# Designing a minibinder for a DUF1987 protein

The target is a DUF1987 domain-containing protein from Bacteroidales, possibly a single domain of it. Its largely helical binding site combines a patch of glutamates, exposed lysines and hydrophobic surface, bordered by loops.

Target sequence: MVDKIYLEPTLTTPRVILDRESGVFLIQGKSLPEDVKSFYHPLIIWLDSYQENPNPKTVFEFDFEYFNTASSKMLLHLMNRLKMLHSQGYDVEIIWRYPQNDAELEEAGEELAEIIKVPFKILAKPEQ

Starting binder, with 64 residues and three helices: RSLREMRRAARRFLIRFERGEFGNPEELDRLYDEKLDETQGLPEDEYLERFAEFIEDAEEEFEQ

Modelled complex:
Amino acid sequence: MVDKIYLEPTLTTPRVILDRESGVFLIQGKSLPEDVKSFYHPLIIWLDSYQENPNPKTVFEFDFEYFNTASSKMLLHLMNRLKMLHSQGYDVEIIWRYPQNDAELEEAGEELAEIIKVPFKILAKPEQ
Amino acid sequence: RSLREMRRAARRFLIRFERGEFGNPEELDRLYDEKLDETQGLPEDEYLERFAEFIEDAEEEFEQ
């Protein structure tokens, strides 16, 4: 059984929930970690372990307010794990949420959707 | 070039990388990671200018 990951958000790192039992897979907030590899590596390792006994359906939500260029490569690593899971026959969906009127984050989601080729929803959030 | 345009260029470079548009992808991947390590802690404008230079060099040396 794969342990849960639960990380509280900080000013520079997002909230993370990776929980097989509840079915919640969420990365939310701002991503500009000082050491991007150290922040994301445990999440990638978790997904590698999860793939050994995954849920029949995985809905993974990315809900960024901002992410820097360094985070982009690590996001691709995470999404490639989801693509592998989908290619193995499991039901996988990516939800990309972006603040309404944030054309840059919308564009980033559209770019990723073209590459990852997994069921991929791009959803505007209402202004707060 | 604005910061937004430089961020877009960096994202599109990674998309091209994922599409297999560069030769020797393992070496390019290592060089990208070295650039990440070298730029940790820099202000965004300096970070993006260094990545813009890296991308130009990589496109000249690794594009298939």
């Amino acid at each position: 059984m794969v342990d849960k990951i639960y990380l509280e958000p900080t000013l520079t790192t997002p909230r993370v929930i990776l929980d097989r039992e509840s079915g919640v897979f969420l990365i939310q907030g701002k991503s500009l970690p000082e050491d991007v590899k150290s922040f994301y590596h445990p999440l990638i390792i978790w997904l590698d372990s999860y793939q050994e006994n995954p849920n029949p359906k995985t809905v993974f939500e990315f809900d960024f307010e901002y992410f820097n260029t360094a985070s982009s490569k690590m996001l691709l690593h995470l999404m490639n794990r989801l693509k592998m899971l989908h290619s193995q026959g499991y039901d996988v969906e990516i939800i990309w949420r972006y603040p309404q009127n944030d054309a840059e984050l919308e564009e980033a989601g559209e770019e990723l959707a073209e590459i990852i080729k997994v069921p991929f929803k791009i959803l505007a959030k209402p202004e707060q | 070039r604005s910061l937004r345009e430089m961020r877009r260029a960096a994202r599109r470079f990674l998309i091209r990388f994922e599409r297999g548009e560069f030769g020797n992808p393992e070496e390019l991947d290592r060089l990208y990671d070295e650039k990440l390590d070298e730029t940790q802690g820099l202000p965004e404008d300096e970070y993006l200018e260094r990545f813009a230079e890296f991308i130009e060099d990589a496109e000249e040396e690794f594009e298939q």

All structures and binding outcomes here come from computer prediction, not measurement. Each step mutates the template, meaning the best design so far, and is compared with it; only beneficial steps are carried forward. Target residues are labelled as such, and all others belong to the binder.

## The acidic patch and the wider interface

Step 1. Arg8, in the first helix, forms a salt bridge with target Glu107. What does p.Arg8Glu do?

Prediction: It is predicted to be strongly deleterious. Glu8 places negative charge beside target Glu107, probably causing repulsion, and Arg11 loses its bridge to target Glu104.

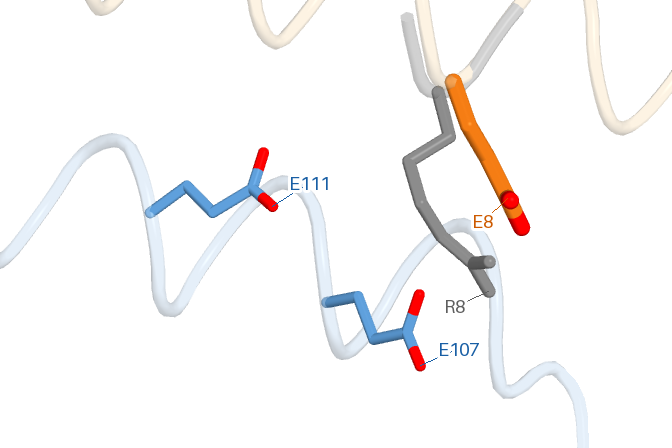
p.Arg8Glu near target Glu107 and Glu111, with the old side chain gray, the new one orange and target residues blue. Each close-up shows one of several predicted models, with close polar atoms joined by dashes; the discussion ignores those that don't recur across predictions.

Step 2. Arg8 pairs with target Glu107, and second-helix Asp33 with target Lys73. How does p.Arg8Leu + p.Asp33Trp fare?

Prediction: The pair is predicted to diminish binding greatly. Leu8 only grazes target Glu107, while Trp33 lies against target Lys37, Lys73 and Met74. Arg11 and Tyr47 also lose contacts. Lost charge pairing may be responsible, but this step cannot separate the mutations.

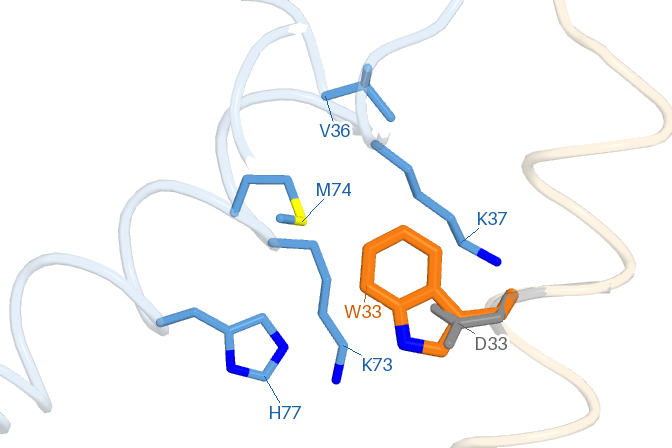
p.Asp33Trp with target Lys37, Lys73 and Met74.

Step 3. Gly23 sits in a loop without lasting target contact. Does p.Gly23Ser matter?

Prediction: The mutation is predicted to be neutral, and the template stays. Ser23 also makes no stable contact, which probably explains the indifference.

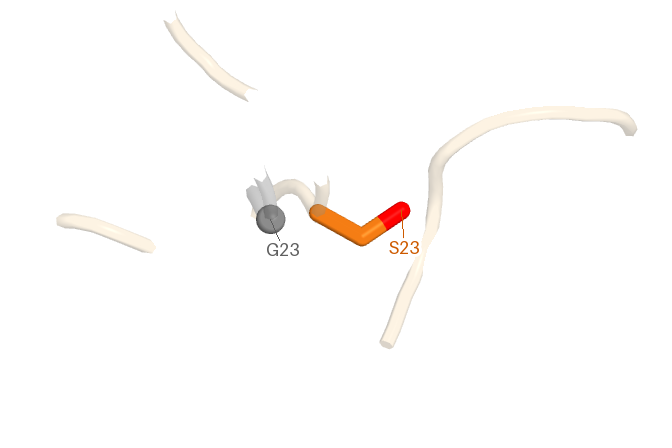
p.Gly23Ser, with no target residue near enough to draw.

Step 4. First-helix Arg19 bridges to target Glu114 and rests on target Ile115. What follows from p.Arg19Trp?

Prediction: It is predicted to diminish binding. Trp19 meets target Asn80, Ile115 and Ile116, but the bridge disappears and contacts shift along the helix, suggesting that the bulky ring disturbs its seating.

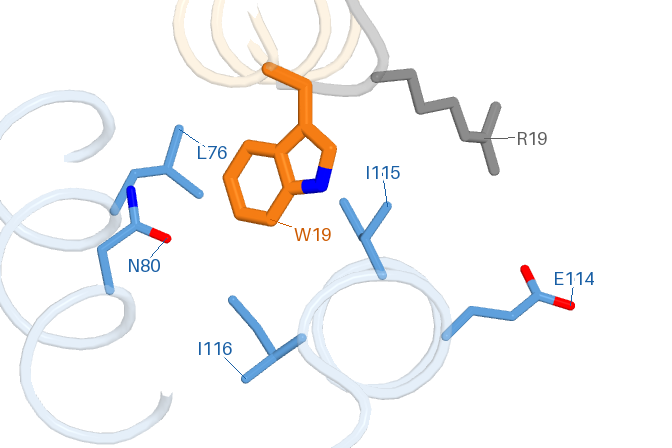
p.Arg19Trp with target Asn80, Glu114, Ile115 and Ile116.

Step 5. Arg4, early in the first helix, leans on target Glu104. What is the effect of p.Arg4Asn?

Prediction: The effect is predicted to be highly deleterious. Asn4 scarcely reaches target Glu104, whose bridge with Arg7 gives way to one with Arg8. A long, positive side chain seems to suit this acidic surface better.

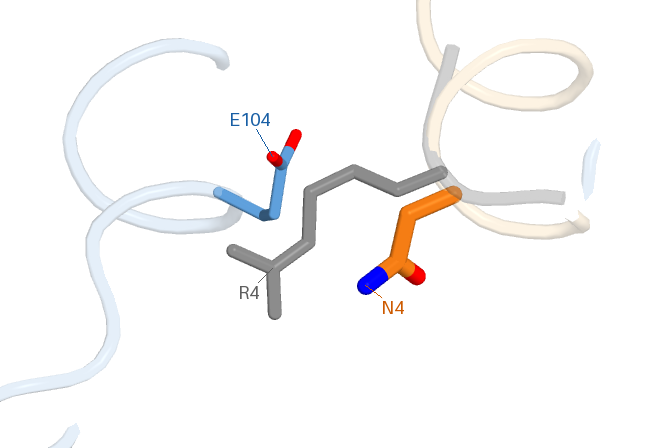
p.Arg4Asn beside target Glu104.

Step 6. Glu44, in the third helix, hydrogen-bonds to target Tyr66. How does p.Glu44Trp compare?

Prediction: It is predicted to diminish binding sharply. The bound arrangement is too uncertain for new contacts to be described or to explain the result.

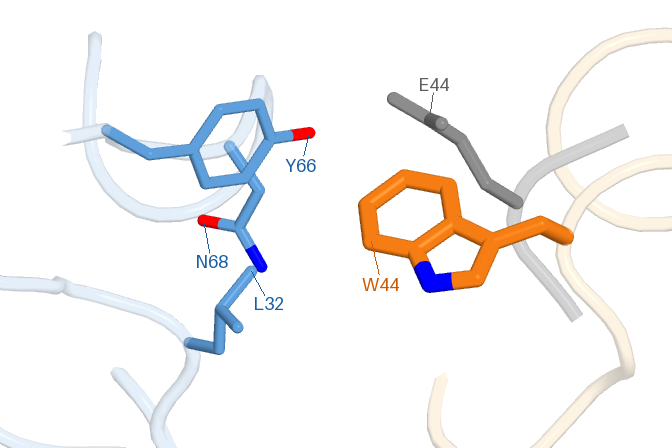
p.Glu44Trp with target Leu32, Tyr66 and Asn68.

## The arginines of the first helix

Step 7. Arg7 forms a salt bridge with target Glu104. What happens with p.Arg7Tyr?

Prediction: Tyrosine is predicted to be strongly deleterious. It hydrogen-bonds to the backbone of target Phe67 and touches target Asn68, while Arg8 picks up target Glu104. These gains apparently cannot replace the lost charge.

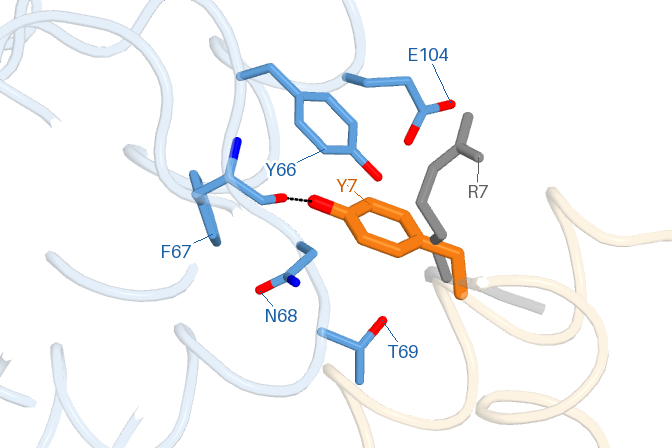
p.Arg7Tyr with target Phe67, Asn68 and Glu104.

Step 8. Arg8 lies along target Glu107 and pairs with its charge. What does p.Arg8Leu do alone?

Prediction: By itself, it is predicted to diminish binding greatly. Leu8 hardly meets target Glu107, and although Arg4 takes over that bridge, Arg11 loses its bridge to target Glu104. With acidic and hydrophobic replacements both faring poorly, positive charge appears important here.

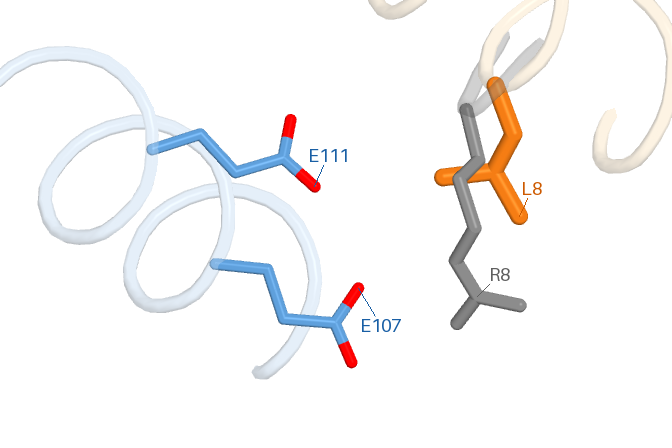
p.Arg8Leu near target Glu107 and Glu111.

Step 9. Arg11 bridges target Glu104, Glu107 and Glu111 and covers target Ala108. How does p.Arg11Lys fare?

Prediction: Despite conserving charge, it is predicted to be severely deleterious. Lys11 merely brushes target Ala108 and Glu111, and Arg7 loses its salt bridge. Arginine's broad guanidinium group can probably span the glutamates as lysine's amine cannot.

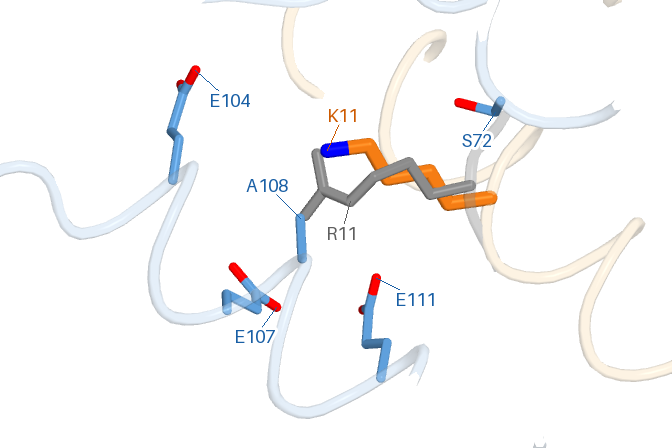
p.Arg11Lys with target Glu104, Glu107, Ala108 and Glu111.

Step 10. Given the same Arg11 contacts with the glutamates and target Ala108, what about p.Arg11Leu?

Prediction: Leucine is predicted to diminish binding, though less than lysine. It forfeits the bridges but stays against target Ala108, so hydrophobic contact may partly compensate.

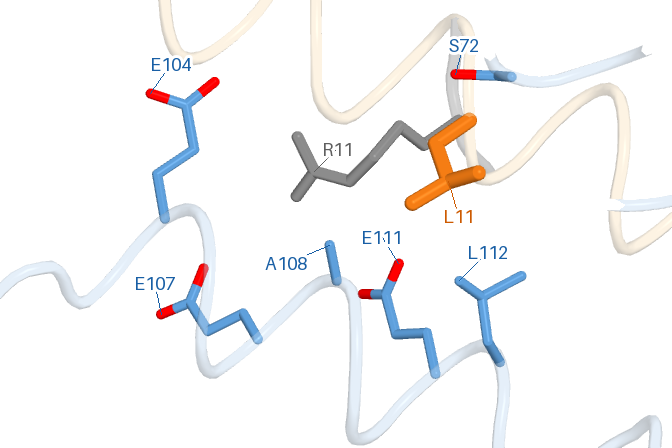
p.Arg11Leu with target Ala108, Glu111 and Leu112.

## Around target Thr69 and the rim

Step 11. In the first helix, Ala10 touches target Thr69 and Arg12 skims target Glu111. What comes of p.Ala10Val + p.Arg12Gln?

Prediction: Together they are predicted to boost binding, and both enter the template. Val10 keeps the contact with target Thr69, and Gln12 hydrogen-bonds to target Glu111. Fuller packing, the new bond or both could account for the gain.

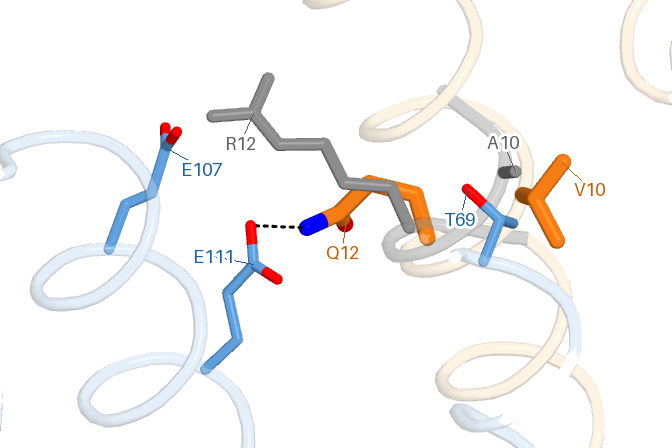
p.Ala10Val + p.Arg12Gln with target Thr69, Glu107 and Glu111.

Step 12. Arg4 now contacts target Glu104 and bridges to target Glu107. Further along its helix, Glu18 hydrogen-bonds to target Asn80 and touches target Ile115. What does p.Arg4Ser + p.Glu18Phe do?

Prediction: The combination is predicted to be deleterious. Ser4 has little contact with target Glu104, and Phe18 settles against target Leu76 and His77. Each mutation removes a polar interaction, so either could be responsible.

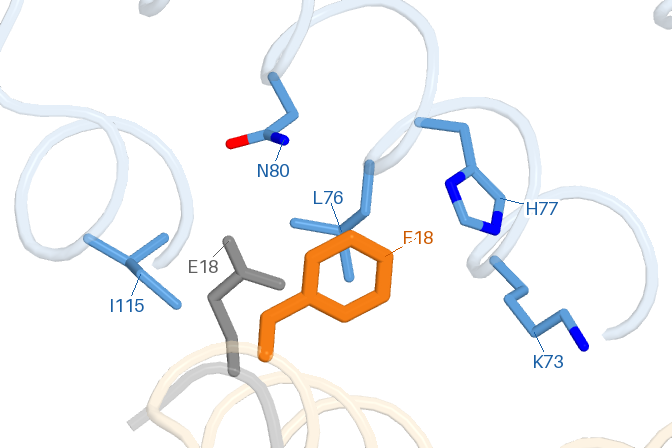
p.Glu18Phe with target Leu76, His77, Asn80 and Ile115.

Step 13. Third-helix Leu48 rests against target Thr69. What is the effect of p.Leu48Pro?

Prediction: Proline is predicted to diminish binding. It makes only faint contact with target Thr69 and, lacking a backbone amide hydrogen, may also distort the helix.

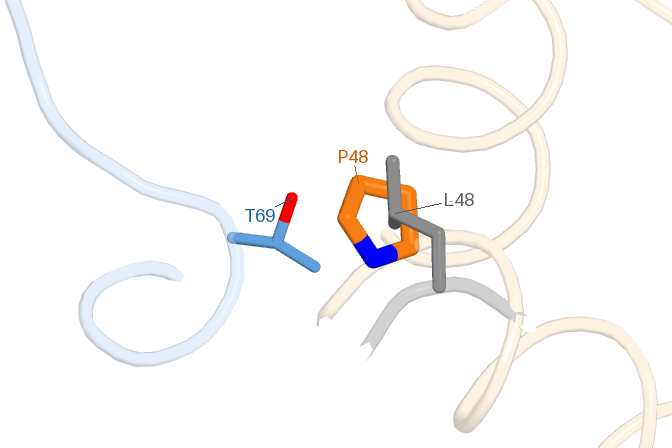
p.Leu48Pro beside target Thr69.

## The second and third helices and their connecting loop

Step 14. Asp33 forms a salt bridge with target Lys73. How does p.Asp33Asn compare?

Prediction: It is predicted to be strongly deleterious. Asn33 still hydrogen-bonds to target Lys73 and is similar in size, which points to the negative charge as the important feature.

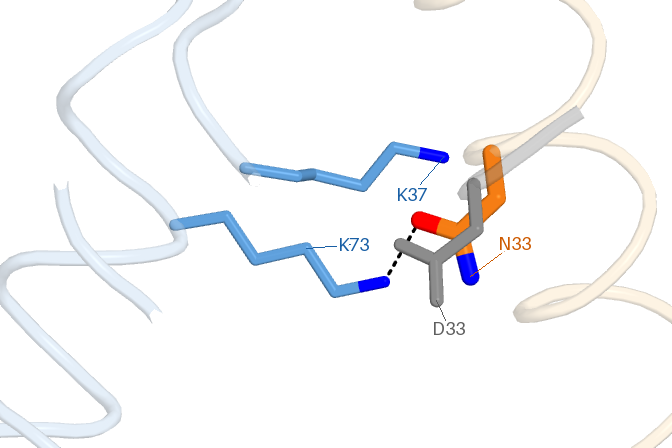
p.Asp33Asn with target Lys37 and Lys73.

Step 15. In the second helix, Asp29 bridges to target Lys73 and Leu36 contacts target Ala70. What follows from p.Asp29Trp + p.Leu36Glu?

Prediction: These mutations are predicted to diminish binding sharply. Trp29 lies along target Lys73, which now pairs with Glu36. The relocated bridge may not repay the cost of putting charge in a hydrophobic spot, though neither mutation is tested alone.

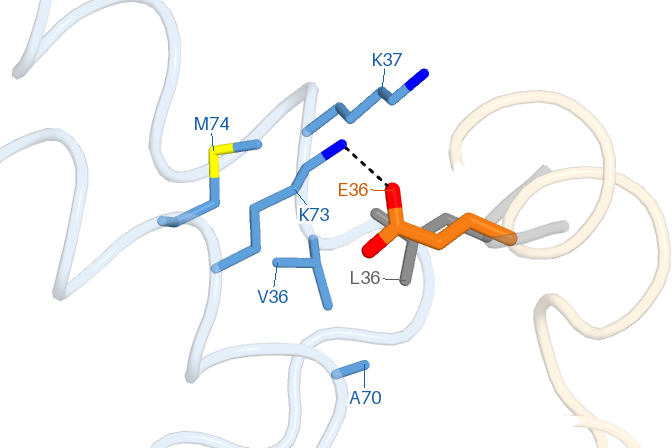
p.Leu36Glu with target Val36, Ala70 and Lys73.

Step 16. Third-helix Tyr47 covers target Thr69 and Ala70, hydrogen-bonding to the latter's backbone. What happens with p.Tyr47Phe?

Prediction: The mutation is predicted to be beneficial and joins the template. Phe47 keeps the ring contacts, while Glu44 gains hydrogen bonds to target Thr69 and Gln40 bonds to the backbone of target Val36. Removing the hydroxyl may let these neighbours settle more favorably.

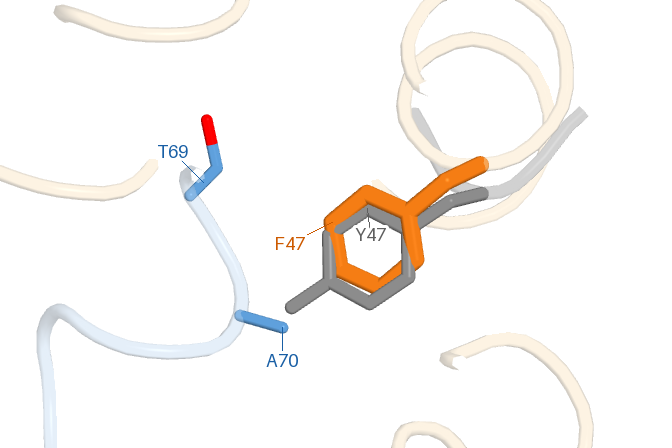
p.Tyr47Phe with target Thr69 and Ala70.

Step 17. Second-helix Tyr32 leans against target Lys73. What does p.Tyr32Ala do?

Prediction: Alanine is predicted to be deleterious. It scarcely reaches target Lys73, suggesting that the aromatic ring usefully supports the lysine's hydrocarbon stem.

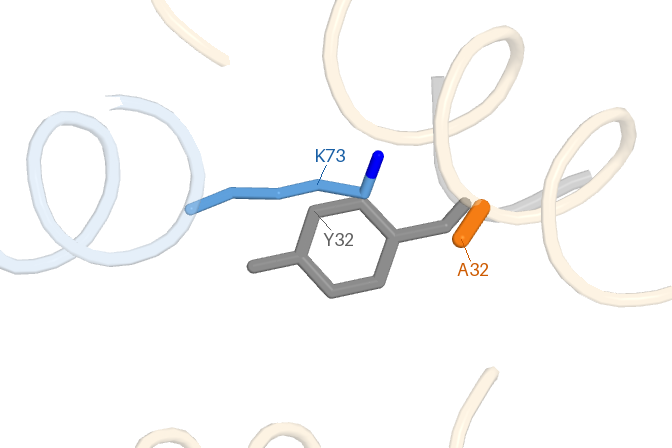
p.Tyr32Ala beside target Lys73.

Step 18. Leu36 now nestles against target Val36 and Ala70. How does p.Leu36Trp fare?

Prediction: It is predicted to diminish binding greatly. Trp36 touches the same residues, but the hydrogen bonds recently gained by Gln40 and Glu44 vanish. The larger ring may wedge the surfaces apart.

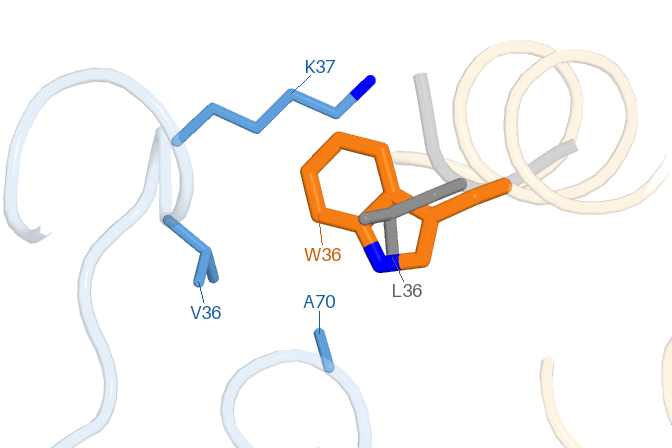
p.Leu36Trp with target Val36, Lys37 and Ala70.

Step 19. Gln40, in the connecting loop, hydrogen-bonds to the backbone of target Val36. What comes of p.Gln40Asn?

Prediction: Asparagine is predicted to boost binding and is kept. Asn40 instead touches and hydrogen-bonds to target Asp35, while Arg4 gains contact with target Ala103 and Arg7 with target Tyr66. The shorter amide may fit the facing loop better.

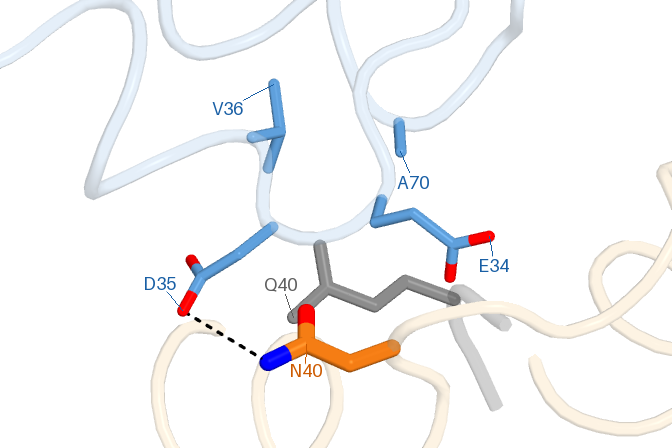
p.Gln40Asn with target Glu34, Asp35 and Val36.

## The whole interface

The best design carries p.Ala10Val + p.Arg12Gln + p.Gln40Asn + p.Tyr47Phe. It is predicted to bind far better than the starting binder, and its interface is modelled with confidence.

Final sequence: RSLREMRRAVRQFLIRFERGEFGNPEELDRLYDEKLDETNGLPEDEFLERFAEFIEDAEEEFEQ

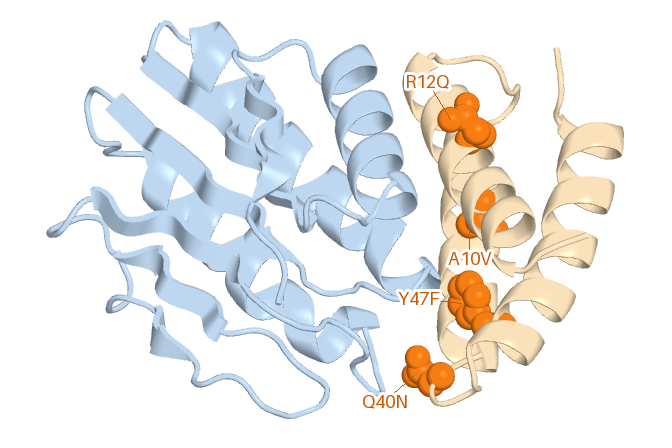
The final complex, with the target pale blue, the binder pale orange and side chains that differ from the start as orange spheres.

The predictions favor arginines at binder positions 4, 7, 8 and 11, facing target Glu104, Glu107 and Glu111. Around target Lys73 they favor negative charge, most clearly Asp33, alongside the ring of Tyr32. Leu14 and Ile15 supply hydrophobic contact but remain untested.

Near target Thr69 and Ala70, the preferred design places hydrophobic Val10, Leu36, Phe47 and Leu48. Polar Gln12, Asn40 and Glu44 provide hydrogen bonds, although Val10 and Gln12 are supported only as a pair.

The predictions argue against neutralizing or reversing the paired charges, using lysine at position 11, trimming position 32, putting proline at 48, or introducing tryptophan at 19, 36 or 44.